A helical surface that mixes small side chains with amides and charges poses a chemical problem: a binder has to cover the nonpolar patches without stranding the polar groups beside them. The surface here belonged to a plasmid mobilization protein from Eubacteriales, possibly one domain of it, and the binder was a nanobody of 122 residues. All structures were predicted, and every outcome was computed from their interfaces rather than measured.

Target sequence: MEDKRNKGLYIKFTQEELDEIQDRMTDCNIKNRSGYIRKMALGGLIINLDSPQLHDVSRLLNITSNNVNQIAKVAHASRNIYLEDINDVGSKLAEIQYQFGQLLTELTELNTSIKQIRR

Starting nanobody: QVQLQESGGGLVQAGGSLRLSCAASGTTLSSLSTGWYRQAPGKEREFVATIFINGYTLYADSVKGRFTISRDNAKNTVYLQMNSLKPEDTAVYYCAVSSLYFPVFPSDYDYWGQGTQVTVSS

A model of the two together, with the target as the first chain:
Amino acid sequence: MEDKRNKGLYIKFTQEELDEIQDRMTDCNIKNRSGYIRKMALGGLIINLDSPQLHDVSRLLNITSNNVNQIAKVAHASRNIYLEDINDVGSKLAEIQYQFGQLLTELTELNTSIKQIRR
Amino acid sequence: QVQLQESGGGLVQAGGSLRLSCAASGTTLSSLSTGWYRQAPGKEREFVATIFINGYTLYADSVKGRFTISRDNAKNTVYLQMNSLKPEDTAVYYCAVSSLYFPVFPSDYDYWGQGTQVTVSS
Repeated sequence: MEDKRNKGLYIKFTQEELDEIQDRMTDCNIKNRSGYIRKMALGGLIINLDSPQLHDVSRLLNITSNNVNQIAKVAHASRNIYLEDINDVGSKLAEIQYQFGQLLTELTELNTSIKQIRR
Repeated sequence: QVQLQESGGGLVQAGGSLRLSCAASGTTLSSLSTGWYRQAPGKEREFVATIFINGYTLYADSVKGRFTISRDNAKNTVYLQMNSLKPEDTAVYYCAVSSLYFPVFPSDYDYWGQGTQVTVSS
């Protein structure tokens, strides 16, 4: 026989928190609120998203972008035979910068929510 | 000196299409990178699409597959073809140009148009 769940826990929520929990449960097709909460608490991870490495990557991307723009400027002016390769690298770097910016925005929003829990 | 004029905005039903135009005077768009941004009320200006000097295109994830940016050098005009429009696409759309070869952020753009309103009704 499995152990019986006979230990209660009393937790208060704001109405807004309950609405958000219900929305997340609906998105996952979960009806059992106690089961959902238990699953998230036992299987959830609290991750520290404030990383110096992310700031270093952002800084290096900005520096590299400036350098590639200067290289492209010179290559266009001198009709460099590698111009198309330089343009390809520059275009790919711009796409990386865009995608990394989106990632940082998402992480910042999540980190703000985590800081509210720790307060 | 450099002026950008957006046109082609308006009211359209969800699922519909619009084509925005960005006509330039005082510069030649074939030698610049051109971008489209949008801003809904109370929100930050959001990237939509860019066409670089070399013709490479970059799209925001939210519009990829639905929007197409293109350039007509003969008309000195950049277009944004907007298909399968959603109410979430409602915003003022701005075109902008940059002398940088690979602009990414709004601060990389030198000149901005006045904007054209796009409203998508459900």

Numbering ran sequentially along each chain, not by an antibody scheme. In the starting model, the nanobody's CDR2 (F52, N54, Y56, L58) lay along target N87, S91, A94 and E95. Its CDR3 (L100, Y101, F102, V104) reached from target V68 to Y98, while framework F47 and D61 met target Y98 and Q99. This design was the first baseline, the running best against which a step was judged. All substitutions were in the nanobody.

Step 1, F52→R + F105→P, underperformed badly in silico. F52 had rested on target S91 and A94, and F105, in CDR3, had grazed target N62 and Q97. The variant could not be placed reliably. A charge over small residues, or proline's constraint on the loop, may have been responsible.

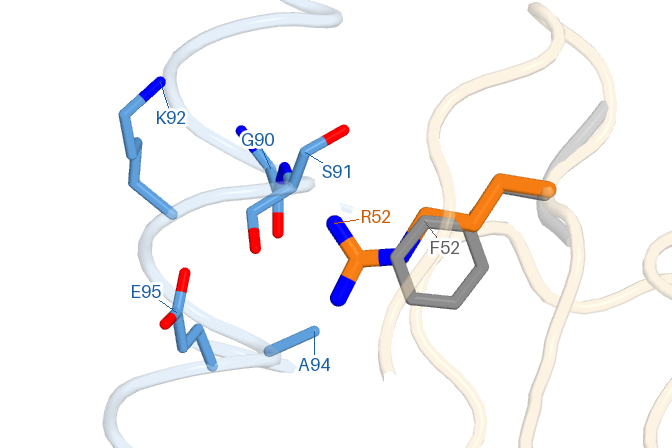
F52→R laid onto the baseline pose, with the old side chain gray, the new one orange, and target residues including S91, A94 and E95 blue. Each close-up shows one of several predicted models, with close polar atoms joined by dashes; the text goes by what most predictions agree on, which may be fewer bonds.

Step 2, Y56→L + L58→D, also fell far below the baseline, with no dependable pose. Y56 had touched target S91 and hydrogen-bonded to E95, which L58 also contacted. Leucine could not supply that bond, and aspartate probably set one negative charge against another.

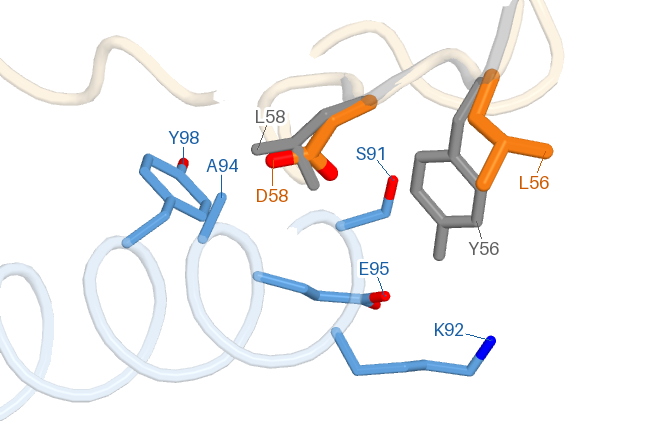
Y56→L + L58→D overlaid on the baseline pose near target S91, E95 and Y98.

In step 3, L58→Q + Y101→H outperformed the baseline in silico and replaced it. Where leucine had only leaned on target E95, glutamine hydrogen-bonded to it and to the backbone of A94, and packed against A94 too. H101 kept tyrosine's backbone bond to target N69 and its contacts with A72, K73 and H76. Nearby, N54 switched its hydrogen bond from target S91 to N87, Y56 lost its bond to E95, F102 left A72, and D61 came close to the like-charged E95. The new amide bonds offered a plausible explanation, though neither substitution was tested alone.

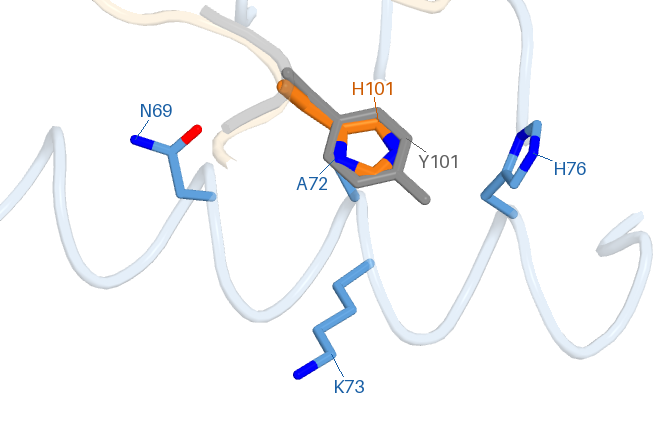
Y101→H beside target N69, A72, K73 and H76.

H101→R + V104→R, step 4, underperformed by a wide margin and left the pose uncertain. One arginine replaced a ring next to target K73, inviting repulsion. The other replaced a compact valine that had sat against target A94, Q97 and Y98.

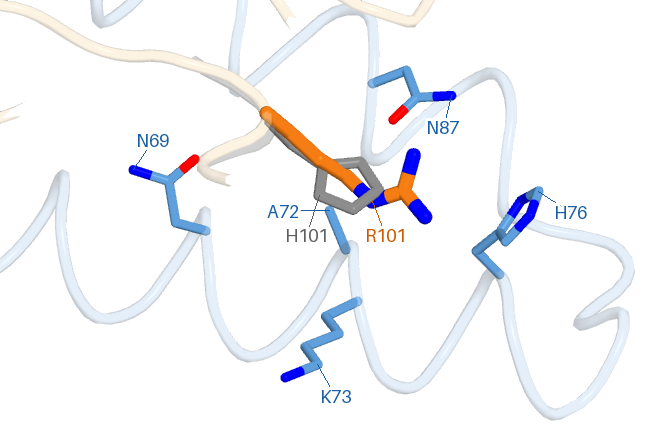
H101→R with target N69, A72, K73 and H76.

Step 5 brought N54→H + V104→S and a steep computed decline. No credible arrangement of the complex emerged. Histidine may have fitted poorly where asparagine had bonded to target N87, and serine offered less nonpolar surface than valine to target A94 and Y98.

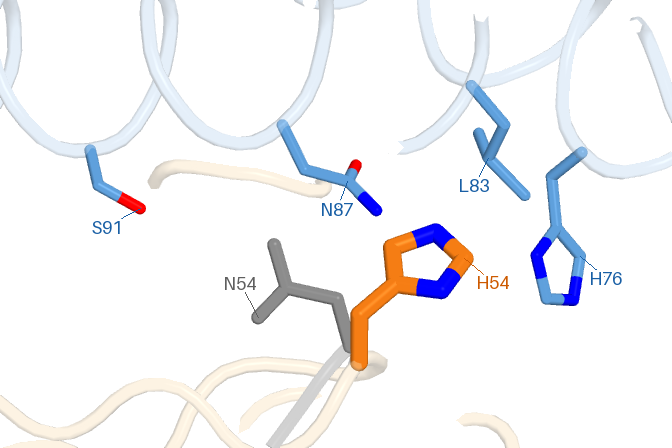
N54→H superimposed on the baseline pose near target H76, N87 and S91.

With Q58→L + H101→L, step 6 heavily underperformed and gave no trustworthy pose. Leucine at 58 could not make glutamine's bonds to target A94 and E95. The starting design had docked with L58, however, so suspicion also fell on the missing ring at 101, beside target A72, K73 and H76.

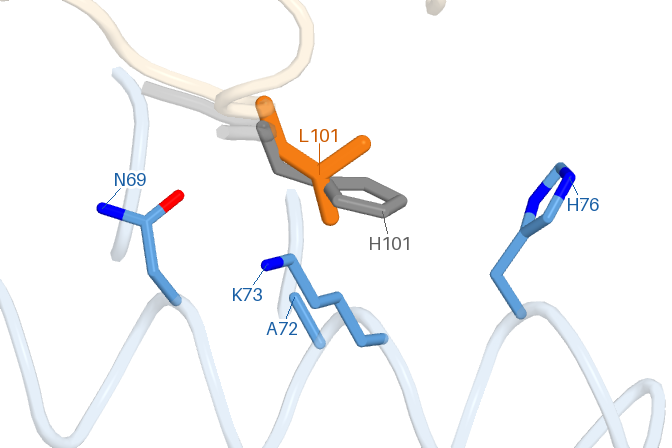
H101→L facing target N69, A72, K73 and H76.

Step 7, F52→G + V104→I, was far weaker in silico. Glycine made no persistent contact where phenylalanine had covered target S91 and A94. Isoleucine still met target A94 and Q97 but no longer Y98, so its extra carbon did not appear to compensate.

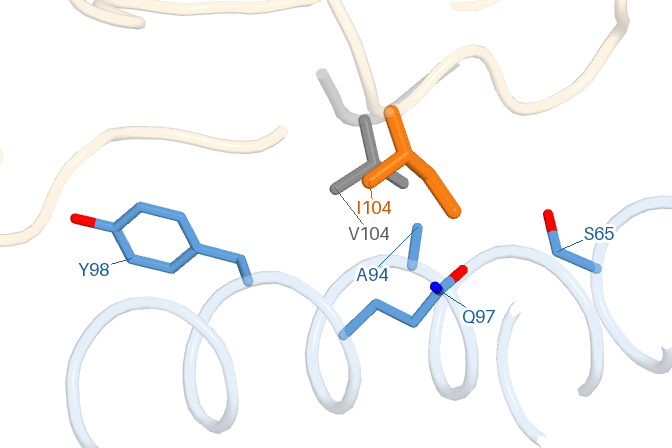
V104→I among target S65, A94, Q97 and Y98.

F52→T + N54→G underperformed sharply in step 8. Threonine had no lasting hold on the target, and glycine only brushed N87, without asparagine's hydrogen bond. F102 regained target A72, but Q58 lost A94 and F105 lost Q97. Shortening both side chains seemed to loosen the interface beyond CDR2 itself.

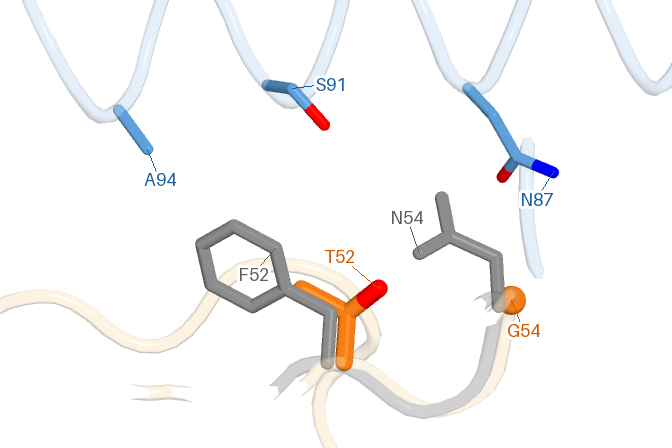
F52→T + N54→G opposite target N87, S91 and A94.

Step 9, N54→S + Y56→S, outperformed the baseline in silico and was carried forward. S54 still touched target N87, though without the hydrogen bond, and S56 gave up tyrosine's contact with S91. F102 also lost target V68, and V104 lost Y98. These contacts did not explain the gain, although they suggested that neither the amide at 54 nor the ring at 56 was essential.

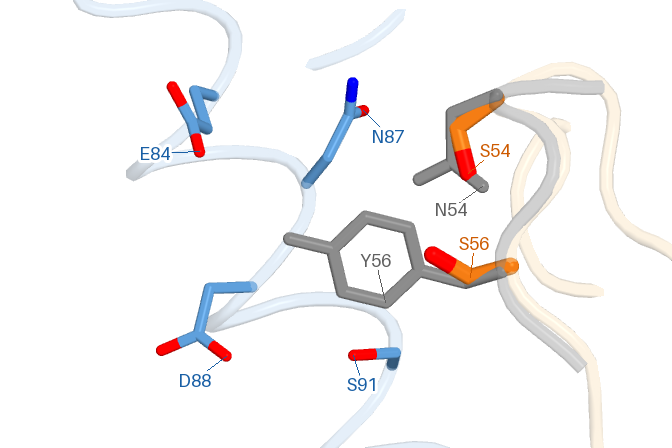
N54→S + Y56→S near target E84, N87, D88 and S91.

In step 10, H101→Y + V104→I underperformed markedly. Tyrosine reproduced histidine's contacts with target N69, A72, K73 and H76, and isoleucine reproduced valine's with A94 and Q97. F102 even recovered target V68, and F105 reached N62. The cause of the drop was not evident from the contacts.

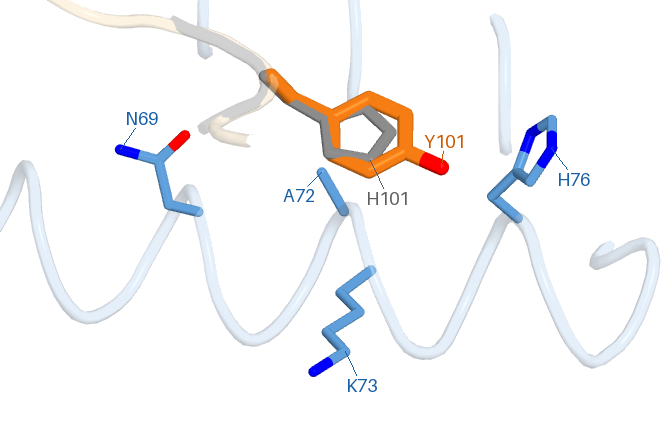
H101→Y alongside target N69, A72, K73 and H76.

Step 11, L100→V + F102→W, came out far behind in silico. The shorter valine hardly reached target N69, on which leucine had packed. Tryptophan kept phenylalanine's contacts with target A72, N87, G90 and S91 and added packing on V68 and N69, but lost the backbone bond to N69. H101 gained a bond to N69 while leaving H76, and V104 regained Y98. The larger ring may have displaced the loop.

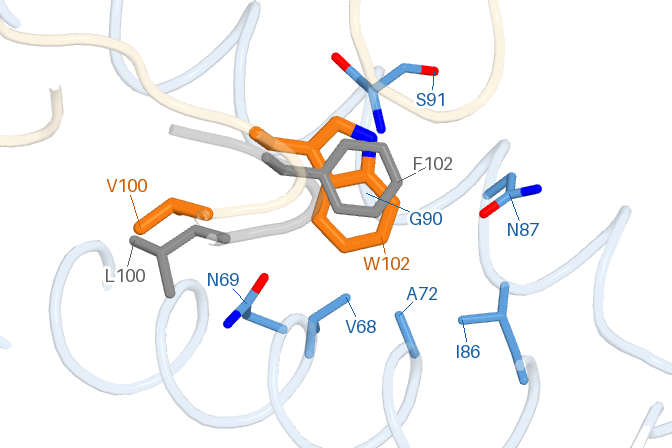
L100→V + F102→W with target V68, N69, A72, N87, G90 and S91.

I53→P + V104→D, step 12, greatly underperformed, and its docking was unresolved. I53, in CDR2, had scarcely touched target H76, so any harm from proline probably came through loop shape. Aspartate put a charge where valine had packed on target A94 and Q97, a likely cost in lost hydration.

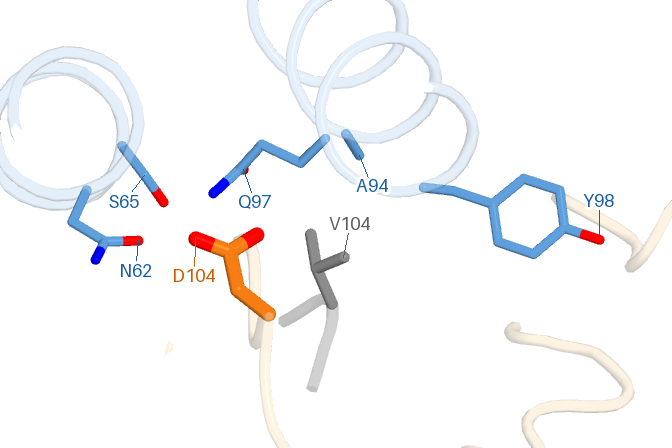
V104→D placed on the baseline pose near target A94, Q97 and Y98.

A large computed loss followed S54→A + F102→L in step 13, again without a reliable pose. Alanine removed the hydroxyl beside target N87. Leucine stayed hydrophobic but lacked the flat face that phenylalanine had laid over target G90 and its neighbours, perhaps the greater change.

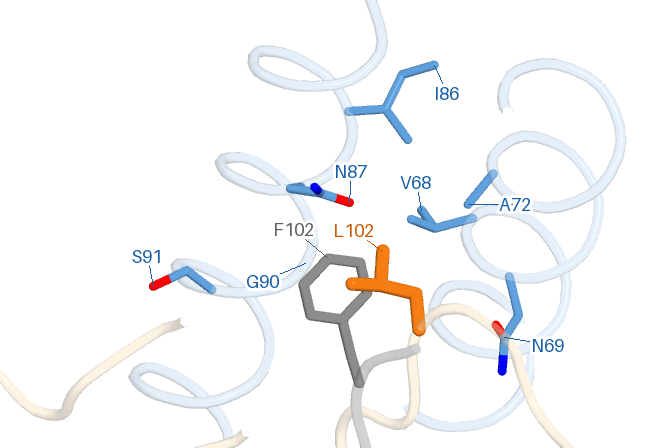
F102→L near target A72, N87, G90 and S91.

Step 14, S54→V + F102→Y, underperformed severely despite new hydrogen bonds. Valine touched target N87 as serine had. Tyrosine kept the backbone bond to target N69 and bonded to N87, including its backbone, but lost A72. S56 bonded to target S91 and V104 reached Y98, while F52 came off S91. The added polar contacts may not have repaid the disturbed ring packing.

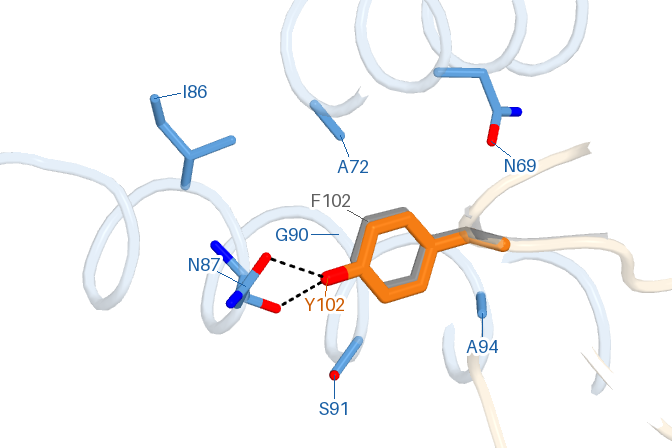
F102→Y with target N69, A72, N87, G90 and S91.

For step 15, F102→K + F105→L, the result in silico was far poorer and the pose indeterminate. Lysine brought a flexible, charged chain to the patch around target G90, and leucine replaced the ring that now packed on target Q97. Either could have unsettled CDR3.

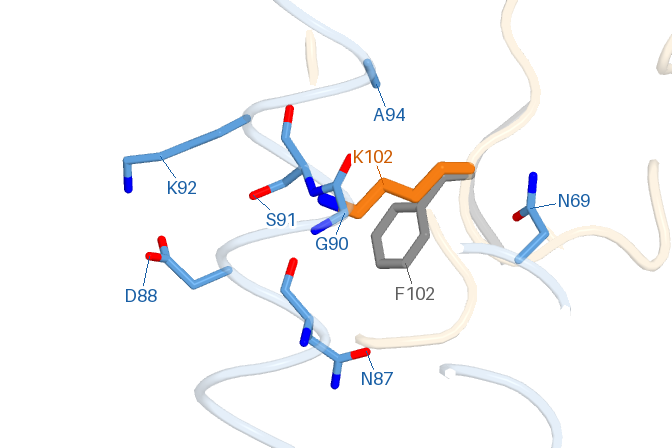
F102→K mapped onto the baseline pose near target N87, G90 and S91.

Q58→G + F105→L strongly underperformed in step 16, with no convincing placement. Glycine removed the side chain that had bonded to target A94 and E95. The ring facing target Q97 was again missing, so the blame could not be divided.

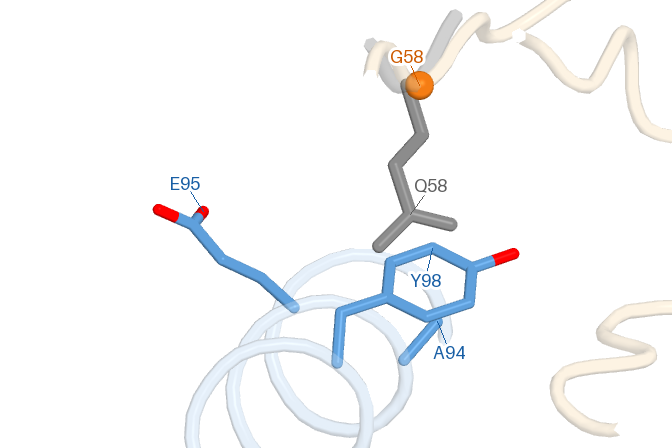
Q58→G opposite target A94, E95 and Y98.

Step 17, F52→Y + L100→D, trailed the baseline by a long way. Tyrosine stayed on target S91, but aspartate only skimmed N69. Q58 traded its bonds to target A94 and E95 for one to the S91 backbone, remaining merely in contact with E95, and V104 regained Y98. The extra hydroxyl at 52 may have redirected the glutamine.

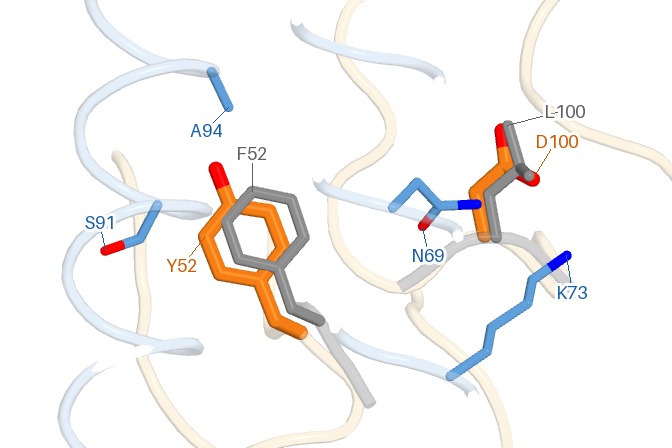
F52→Y + L100→D near target N69, K73, S91 and A94.

In step 18, L100→F + V104→R underperformed substantially in silico. Phenylalanine packed on target N69 as leucine had. Arginine kept target Q97, reached S65 and hydrogen-bonded to N66, but left A94, suggesting that its length carried it past the patch valine had covered.

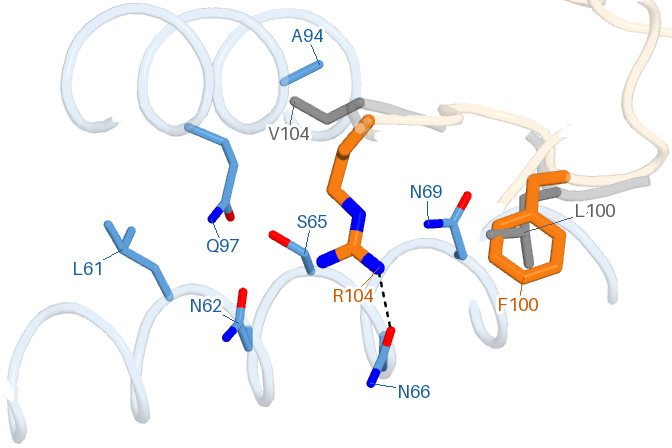
L100→F + V104→R with target S65, N66, N69, A94 and Q97.

The best design overall was that of step 9, carrying N54→S + Y56→S + L58→Q + Y101→H. It far outperformed the starting nanobody in silico, and its interface was predicted with confidence.

Final nanobody: QVQLQESGGGLVQAGGSLRLSCAASGTTLSSLSTGWYRQAPGKEREFVATIFISGSTQYADSVKGRFTISRDNAKNTVYLQMNSLKPEDTAVYYCAVSSLHFPVFPSDYDYWGQGTQVTVSS

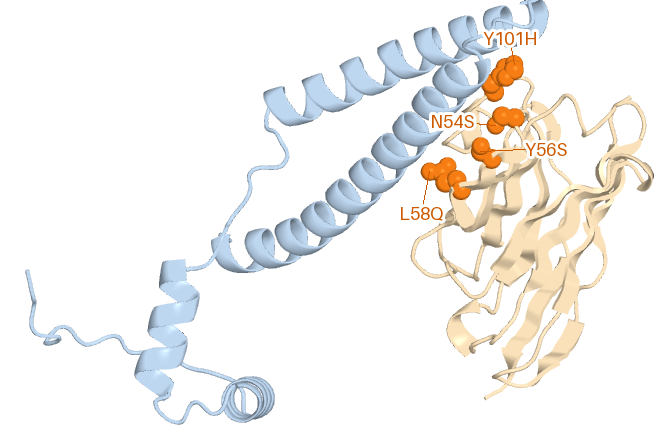
The whole final complex, with the target pale blue, the nanobody pale orange, and side chains that differ from the start as orange spheres.

Because substitutions always came in pairs, the preferences at single positions remained inferences. In CDR3, the predictions favored F102 over target A72, N87, G90 and S91, and the compact ring of H101 against A72, K73 and H76, both bonding to N69 through their backbones. Around these they favored nonpolar side chains: L100 on target N69, V104 on A94 and Q97, and F105 on Q97. In CDR2, they favored F52 on target S91, small polar serines at 54 and 56, and the neutral amide of Q58 bridging target A94 and E95. The framework completed the modelled interface, with F47 on target Y98, D61 bonded to Y98 and Q99, and K64 in a salt bridge with E95.

The predictions argued against new charges at these contact positions, prolines in the loops, shrinking F52, and any replacement tried for F102 or V104, even a close relative. Additional hydrogen bonds or contacts did not by themselves improve predicted binding.